# Nanobody mutations at the strands of a Burkholderia polyhydroxyalkanoic acid synthase

The starting design is a 120-residue nanobody (VHH) that sits across several strands of polyhydroxyalkanoic acid synthase from Burkholderia. All structures and changes in binding described here come from calculation, not experiment.

Target, possibly a single domain of the enzyme: MQMSFEYRIHTPPTADAFDAIANMLRQAHGDIDVDPRERRLGIRDAAGGWPLIDLSIEAAGFLLVTTLGPTRNARLDAIGRGLSEIRAPWRIDGA

Starting nanobody: EVQLVESGGGLVQPGGSLRLSCAASGFTFSSSIMSWVRQAPGKGLEWIGRIYRNGSTWYNPSLKSLVTISRDNSKNTLYLQMNSLRAEDTATYYCATLVRVGPGGLVDYWGQGTTVTVSS

The predicted pose of the binder on its target:
């Protein structure tokens, strides 16, 4: 049984914020499935096609769901750095 | 207790269409993230897609043209519409939901599945 983790990224959910998050995830994972109109992205495990990371828009930011294990905190840190680079305010909570 | 019950499976001819249902109870359906998964005989599990709280969807690219996931929060029901079915779509189809089990942790719960057989 595989565990998933849920985080809320509190930031104005602008196109720039989405692009900043997407760019950081692309640097770490390469291929990503992006729907820019819905501001949703997903990364699947190449071996199994299973969701590894997904991100969807919510009223106060984004919802991130992931099955990542030891690298999870590094990805959250990268997201925060990306948002800081565009000078967006941000906070990430475990849900 | 979390319960998911799939229905709507059966025998269908190639090229046909079928809508599967997943009746949910024991959790707040309207706030859930729901998935469909299938397993062909003798094969591994294949992820079909996921539907989010706001109704947006994410599909396995290999199946995107063949399937549509929808939800009816008033009926606590998840749907999978399948079109242009082929023999390789013969499988047991499962719905799944992520349920919070602790701080930040989610676990998949699965139904028992419904079997679709595509045969001439």
């Amino acid at each position: 049984m595989q565990m998933s983790f849920e985080y809320r990224i509190h930031t104005p959910p602008t196109a720039d914020a989405f692009d900043a998050i997407a760019n950081m995830l692309r640097q770490a994972h390469g291929d990503i499935d992006v729907d820019p109109r819905e501001r949703r992205l997903g990364i699947r495990d190449a071996a199994g096609g299973w969701p590894l990371i997904d991100l969807s828009i919510e009223a106060a930011g984004f919802l991130l769901v992931t099955t990542l294990g030891p690298t999870r905190n590094a990805r959250l840190d990268a997201i925060g750095r990306g948002l800081s680079e565009i000078r967006a305010p941000w906070r990430i909570d475990g849900a | 207790e979390v319960q998911l019950v799939e229905s709507g499976g059966g025998l269908v001819q190639p090229g046909g269409s079928l809508r599967l249902s997943c009746a949910a109870s024991g959790f707040t359906f309207s706030s859930s993230i729901m998935s469909w998964v299938r397993q062909a005989p003798g094969k591994g599990l294949e992820w079909i897609g996921r539907i989010y709280r706001n109704g947006s969807t994410w599909y396995n690219p290999s199946l995107k043209s063949l399937v549509t996931i929808s939800r009816d929060n008033s009926k606590n029901t998840l749907y999978l519409q399948m079109n242009s079915l082929r023999a390789e779509d013969t499988a047991t189809y499962y719905c799944a939901t992520l349920v919070r089990v602790g701080p930040g942790g989610l676990v998949d719960y699965w139904g028992q599945g419904t079997t679709v057989t595509v045969s001439s």

Residues are numbered sequentially along each chain, without an antibody numbering scheme. The binder's CDR3 lies along a target strand, making backbone hydrogen bonds to its S4 and E6. CDR2 faces the acidic target residues E6, D54 and E58, while framework residues V37, L45 and W110 gather around target W50. Each variant is built on the template, the best design up to that point, and compared with it.

## R53→S + D108→E

Binder R53 forms salt bridges with target E6 and E58, while binder D108 grazes target M1 and Q2. Replacing them with serine and glutamate is predicted to impair binding. The variant cannot be placed reliably on the target. Lost charge pairing is a plausible cause, since both mutations make the binder more negative.

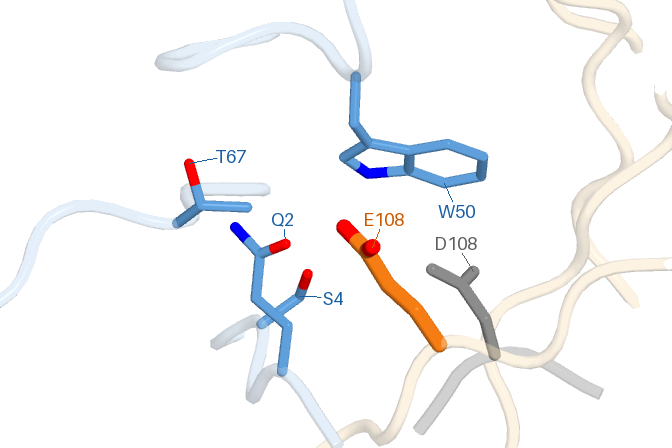
D108→E near target Q2, S4 and W50, with the old side chain gray, the new one orange and target residues blue. Throughout, dashed lines are the polar contacts of just the one model drawn; only those that persist from model to model count as bonds in the text.

## R53→H + G104→W + L106→T

Histidine replaces the salt-bridging R53, alongside mutations at G104 and L106, whose backbones bond to target E6 and S4, respectively. Predicted affinity decreases, and the binding geometry is uncertain. A mostly neutral histidine may pair poorly with the target's glutamates, although either CDR3 mutation could contribute.

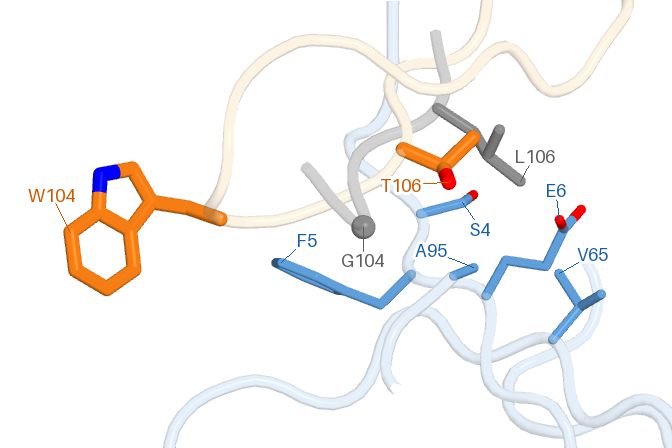
L106→T and G104→W beside target S4, F5 and E6.

## W58→N + G105→T + L106→T

Binder W58 hydrogen-bonds to target D33 and covers target R40, G42, I43, R44, P51 and D54; binder G105 and L106 lie by target S4. The calculation disfavors this combination and yields no dependable structure. Asparagine probably cannot cover the tryptophan's broad footprint, but its effect is not separated from those of the threonines.

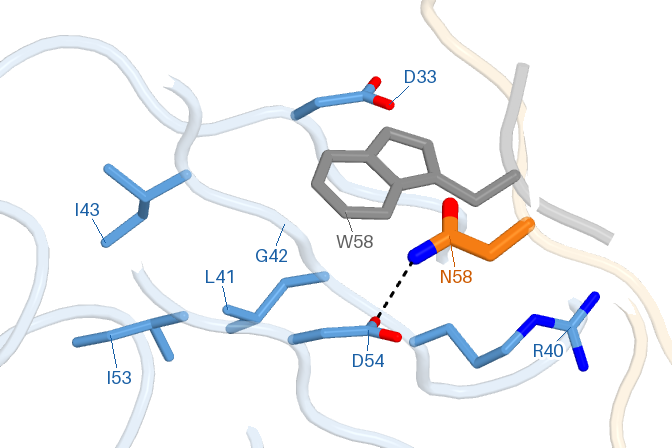
W58→N among target D33, R40, G42 and D54.

## R53→S + G104→P + L106→Y

This variant removes the arginine facing target E6 and E58 and alters the residues bonded to the backbone of target E6 and S4. It is predicted to impair binding. Its contacts are unresolved, leaving lost charge, a stiffer loop and tyrosine's bulk as possible reasons.

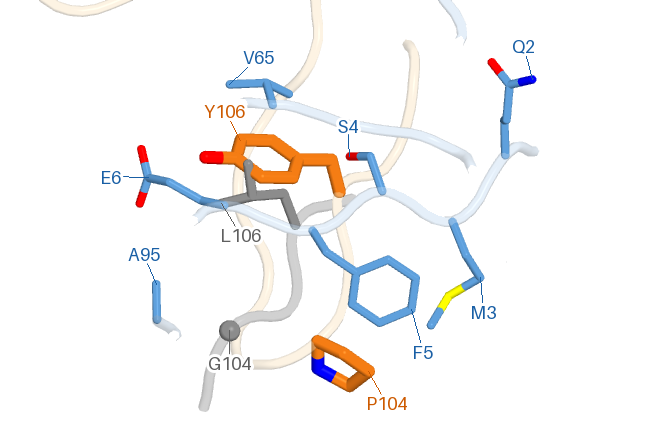
L106→Y and G104→P along target Q2 to E6.

## R53→S + V107→I + D108→A

Serine at the salt-bridging position 53 now accompanies mutations at V107, which rests against target M1, and D108, at the fringe of target Q2. Predicted affinity falls. No trustworthy complex emerges, though the recurring loss of R53 makes it a suspect.

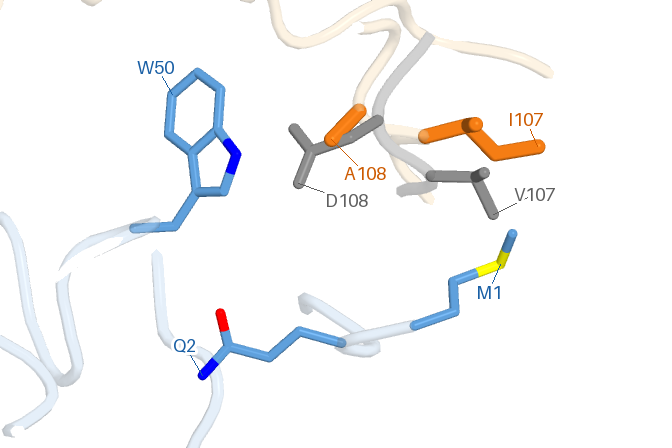
V107→I and D108→A near target M1, Q2 and W50.

## L98→K

Binder L98, in marginal contact with target S4 and V65, becomes lysine. The mutation is disfavored by the calculation. Without a reliable structure the reason is tentative, but bringing a charge near the nonpolar valine may cost hydration without supplying a partner.

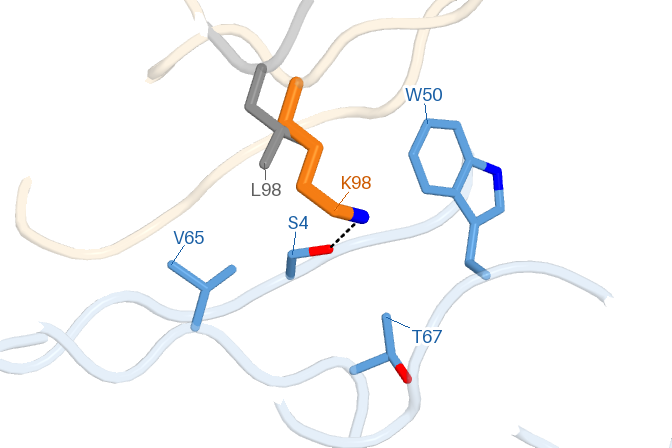
L98→K near target S4, W50 and V65.

## R53→S + G104→A

Both original residues engage target E6, R53 through its charge and G104 through its backbone. With serine and alanine in their places, predicted affinity decreases. The nanobody's position is poorly defined; the missing salt bridges could account for the result, and alanine's own effect is unknown.

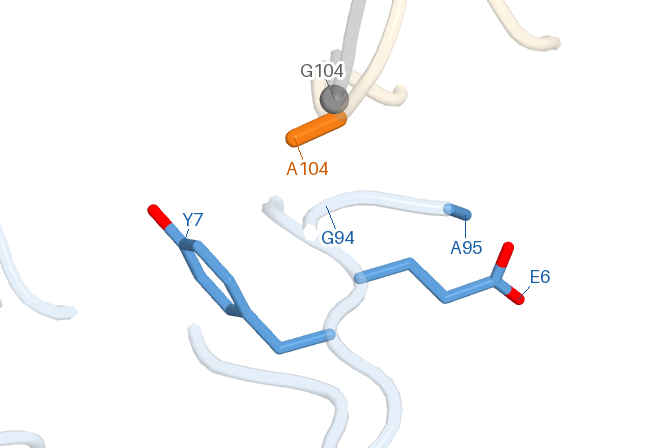
G104→A beside target E6, Y7 and G94.

## R100→M

Binder R100 pairs with target E6 but also lies near the like-charged target R8. Neutral methionine is predicted to impair binding. Although its contacts cannot be assigned, the result suggests that attraction to the glutamate outweighs repulsion from the neighboring arginine.

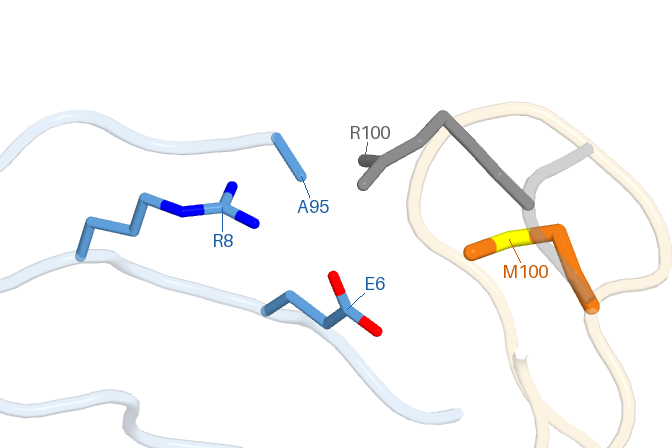
R100→M facing target E6 and R8.

## R53→Q

Here R53, the partner of target E6 and E58, is mutated alone. The calculation disfavors glutamine and gives no secure placement. Because glutamine is long and polar but uncharged, positive charge is probably what this position contributes.

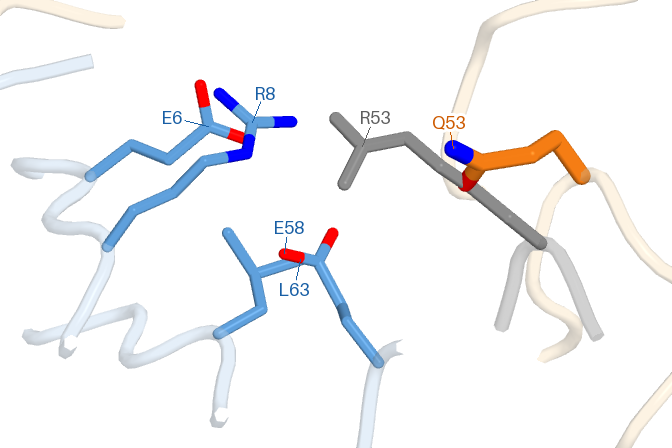
R53→Q among target E6, R8, E58 and L63.

## R50→Y + W58→I

Binder R50 leans on target P51 and forms a salt bridge with target D54, both of which binder W58 also contacts. Predicted affinity decreases with tyrosine and isoleucine. The new arrangement is uncertain, but this patch presumably suffers from losing a countercharge, a broad ring or both.

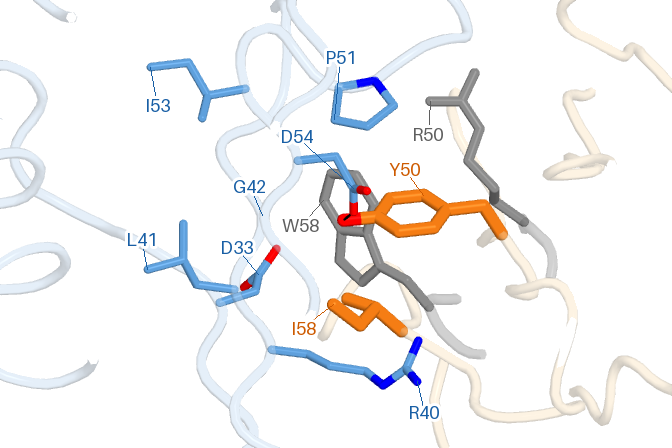
W58→I and R50→Y around target G42, P51 and D54.

## L106→Y + D108→A

Binder L106 lies against target S4 and E6, and binder D108 skirts target M1 and Q2. This pair of mutations is predicted to impair binding, so the starting design remains the template. No reliable contacts are available to explain the result.

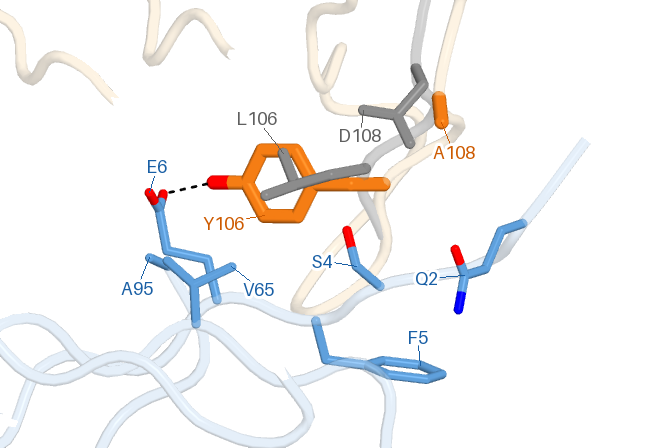
L106→Y and D108→A near target Q2, S4, E6 and V65.

## R50→Q + S56→Q + G104→N

Amide side chains replace binder R50, paired with target D54; binder S56, just reaching target E38 and R40; and binder G104, bonded to the backbone of target E6. Predicted affinity increases, and the variant becomes the template.

Q50 holds target D54 by a hydrogen bond, and Q56 bonds to target E38. N104 keeps the strand pairing and adds a hydrogen bond to the backbone of target G94. Elsewhere, binder L98 and D108 engage target W50 and Q2, while binder V37, W47 and T57 lose contacts with target W50, P51 and R40, respectively. The longer polar side chains at 56 and 104 may outweigh the lost salt bridge, but no single mutation can be credited.

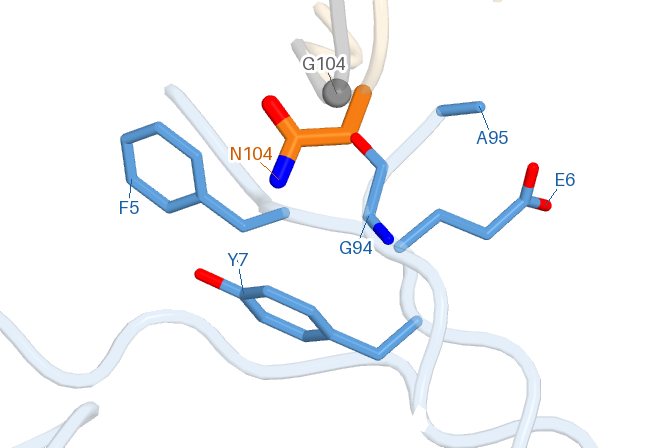
G104→N beside target E6, Y7 and G94.

## Y52→Q + A96→F + L106→H

Binder Y52 hydrogen-bonds to target D54 and touches target R40 and S56. Binder A96 borders target W50, and binder L106 now contacts target V65 as well as S4 and E6. The calculation strongly disfavors the combination, leaving its geometry undetermined. Lost aromatic packing, crowding by phenylalanine or a polar replacement for leucine could each be responsible.

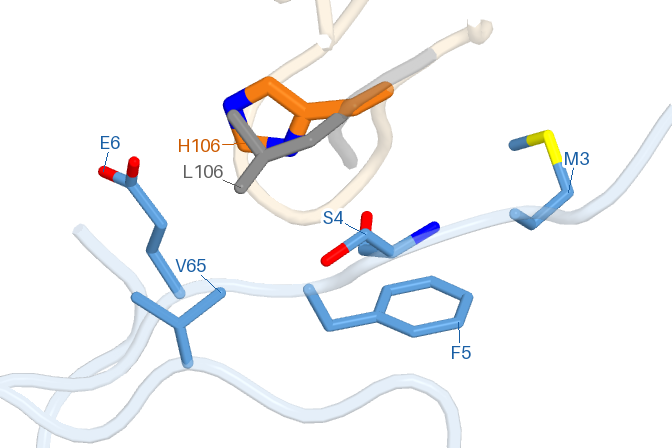
L106→H near target S4, E6 and V65.

## G105→L

Lacking a side chain, binder G105 only brushes target M3, S4 and F5. Leucine is predicted to improve binding and is carried forward. It nestles against target M3 and F5, although binder Q56 loses its packing against target E38. The gain likely comes from burying nonpolar surface that glycine leaves uncovered.

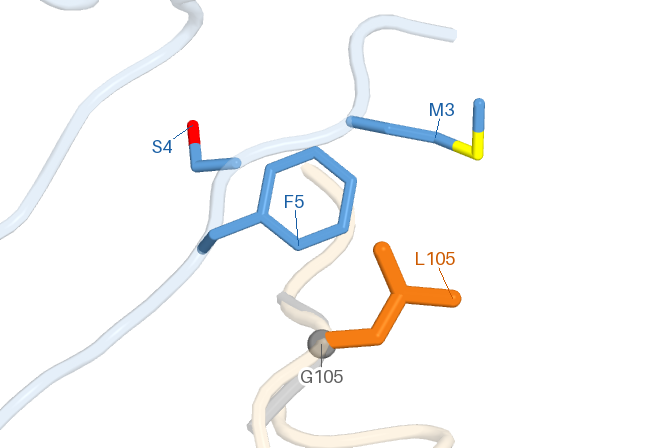
G105→L beside target M3, S4 and F5.

## Q50→R + Y52→R

Binder Q50 and Y52 both hydrogen-bond to target D54, with the tyrosine also resting on target R40 and S56. When both become arginine, predicted affinity increases greatly, and the pair enters the template.

Each arginine forms a salt bridge with target D54. R50 recovers its contact with target P51, and R52 bonds to the backbone of target L41. Around target W50, binder V37 and W47 take over from I33 and S35, while binder R53 loses its bridge to target E58. Concentrating positive charge on the aspartate seems to more than offset R52's proximity to target R40, though the share of each mutation is unknown.

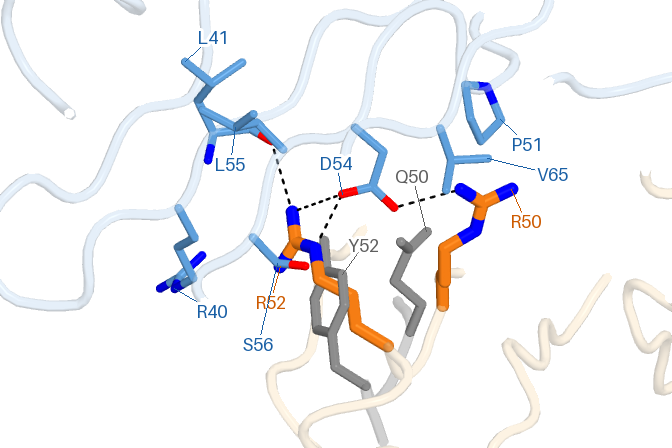
Y52→R and Q50→R around target R40, L41, P51 and D54.

## I33→F + R50→D + L98→N

This variant reverses the charge of R50, paired with target D54, and changes I33 and L98, both in slight contact with target V65. It is predicted to impair binding severely, and no credible placement results. Repulsion between the aspartates is a likely factor, possibly compounded by the other mutations.

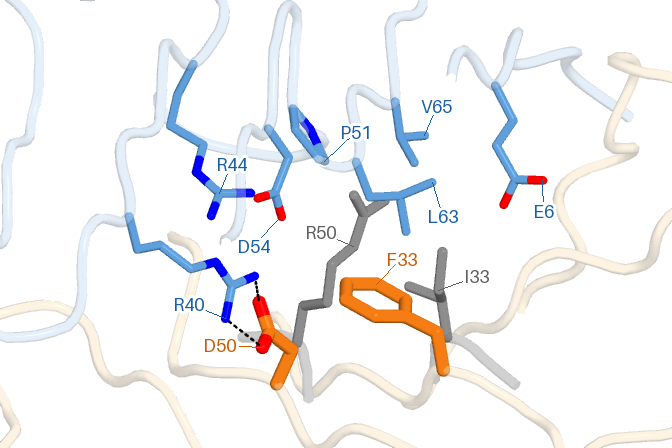
R50→D and I33→F near target P51, D54, L63 and V65.

## R100→S + N104→T

Binder R100 forms a salt bridge with target E6. In this template, binder N104 hydrogen-bonds to the backbone of that glutamate and to target Y7, and touches target G94. Predicted affinity decreases sharply with serine and threonine.

S100 makes no persistent target contact. T104 keeps the backbone bond and lies against target Y7 and G94, without the hydrogen bond to the tyrosine. Given the result for R100→M, the lost salt bridge probably contributes.

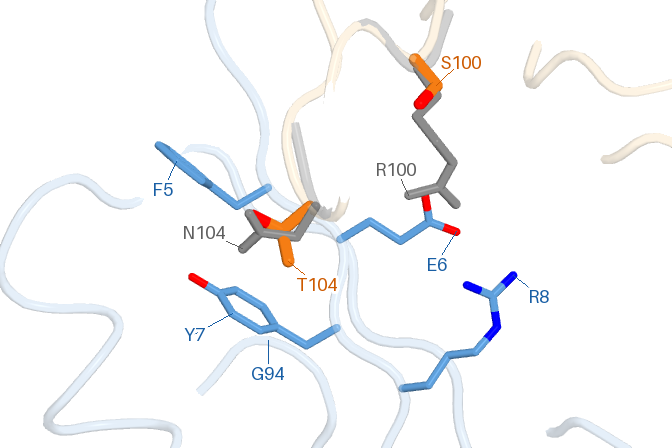
N104→T and R100→S beside target E6, Y7, R8 and G94.

## R52→Y + N104→P

Binder R52, which engages target D54 and the L41 backbone, reverts to tyrosine, and binder N104, bonded to target E6 and Y7, becomes proline. The variant is strongly disfavored by the calculation.

Y52 hydrogen-bonds to target D54 but supplies neither the salt bridge nor the bond to L41. P104 retains the backbone bond to target E6 and meets target F5 and Y7 through packing alone. Binder W58 gains contact with target R40, and binder R53 leaves target L63. Weaker charge pairing plausibly explains much of the decline, although proline may share responsibility.

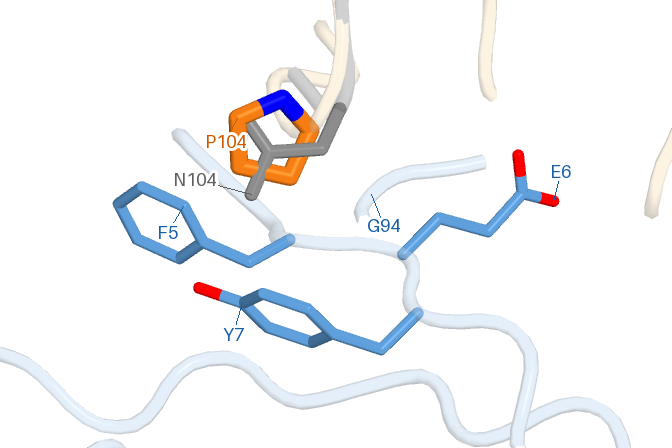
N104→P among target F5, E6, Y7 and G94.

## N104→H

Histidine replaces binder N104, which contacts target E6, Y7 and G94. Predicted affinity is essentially unchanged, and the template keeps asparagine. H104 preserves the backbone bond to target E6 and the contact with G94, suggesting that the missing hydrogen bond to Y7 is dispensable.

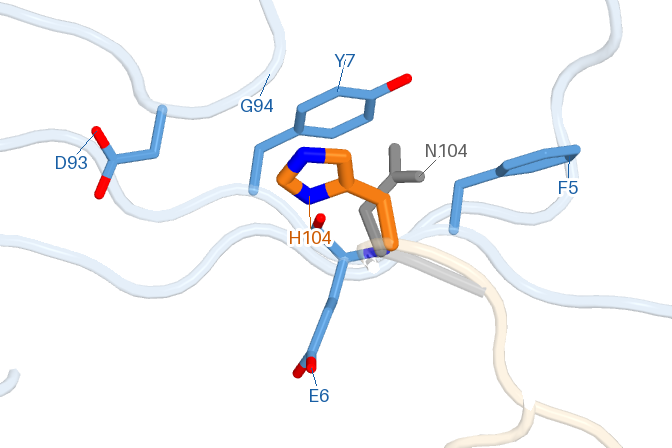
N104→H near target E6, Y7, D93 and G94.

## Y52→R + S56→Q + G104→N + G105→L

The best design overall carries these four mutations, with R50 restored. Its predicted affinity is far above that of the starting design, and its interface is modelled with confidence.

Final nanobody: EVQLVESGGGLVQPGGSLRLSCAASGFTFSSSIMSWVRQAPGKGLEWIGRIRRNGQTWYNPSLKSLVTISRDNSKNTLYLQMNSLRAEDTATYYCATLVRVGPNLLVDYWGQGTTVTVSS

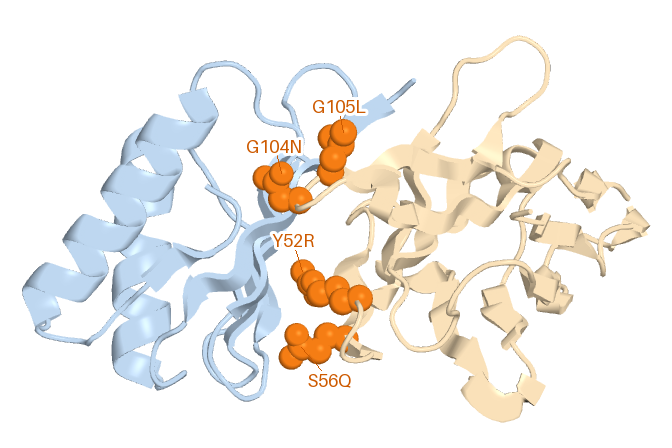
The final complex, with the target pale blue, the binder pale orange and side chains that differ from the start as orange spheres.

## What the predictions favor at this site

The predictions favor positive charge at two acidic spots: binder R50 and R52 at target D54, and binder R53 and R100 at target E6. Neutralizing either of the latter arginines alone is disfavored, despite the nearby target R8.

In CDR3, the favored arrangement pairs the backbones of positions 104 and 106 with the target strand and places a hydrophobic side chain, leucine, at 105 over target M3 and F5. Position 104 accepts asparagine or histidine. Broad aromatic coverage by binder W58 and hydrophobic framework contacts around target W50 complete the modelled interface, with a polar Q56 reaching target E38, though their individual contributions are untested.

The calculations argue against lysine at binder position 98. Less directly, because these mutations occur only in combinations, they also discourage an acid at 50, smaller side chains at 58, and polar or aromatic replacements for L106.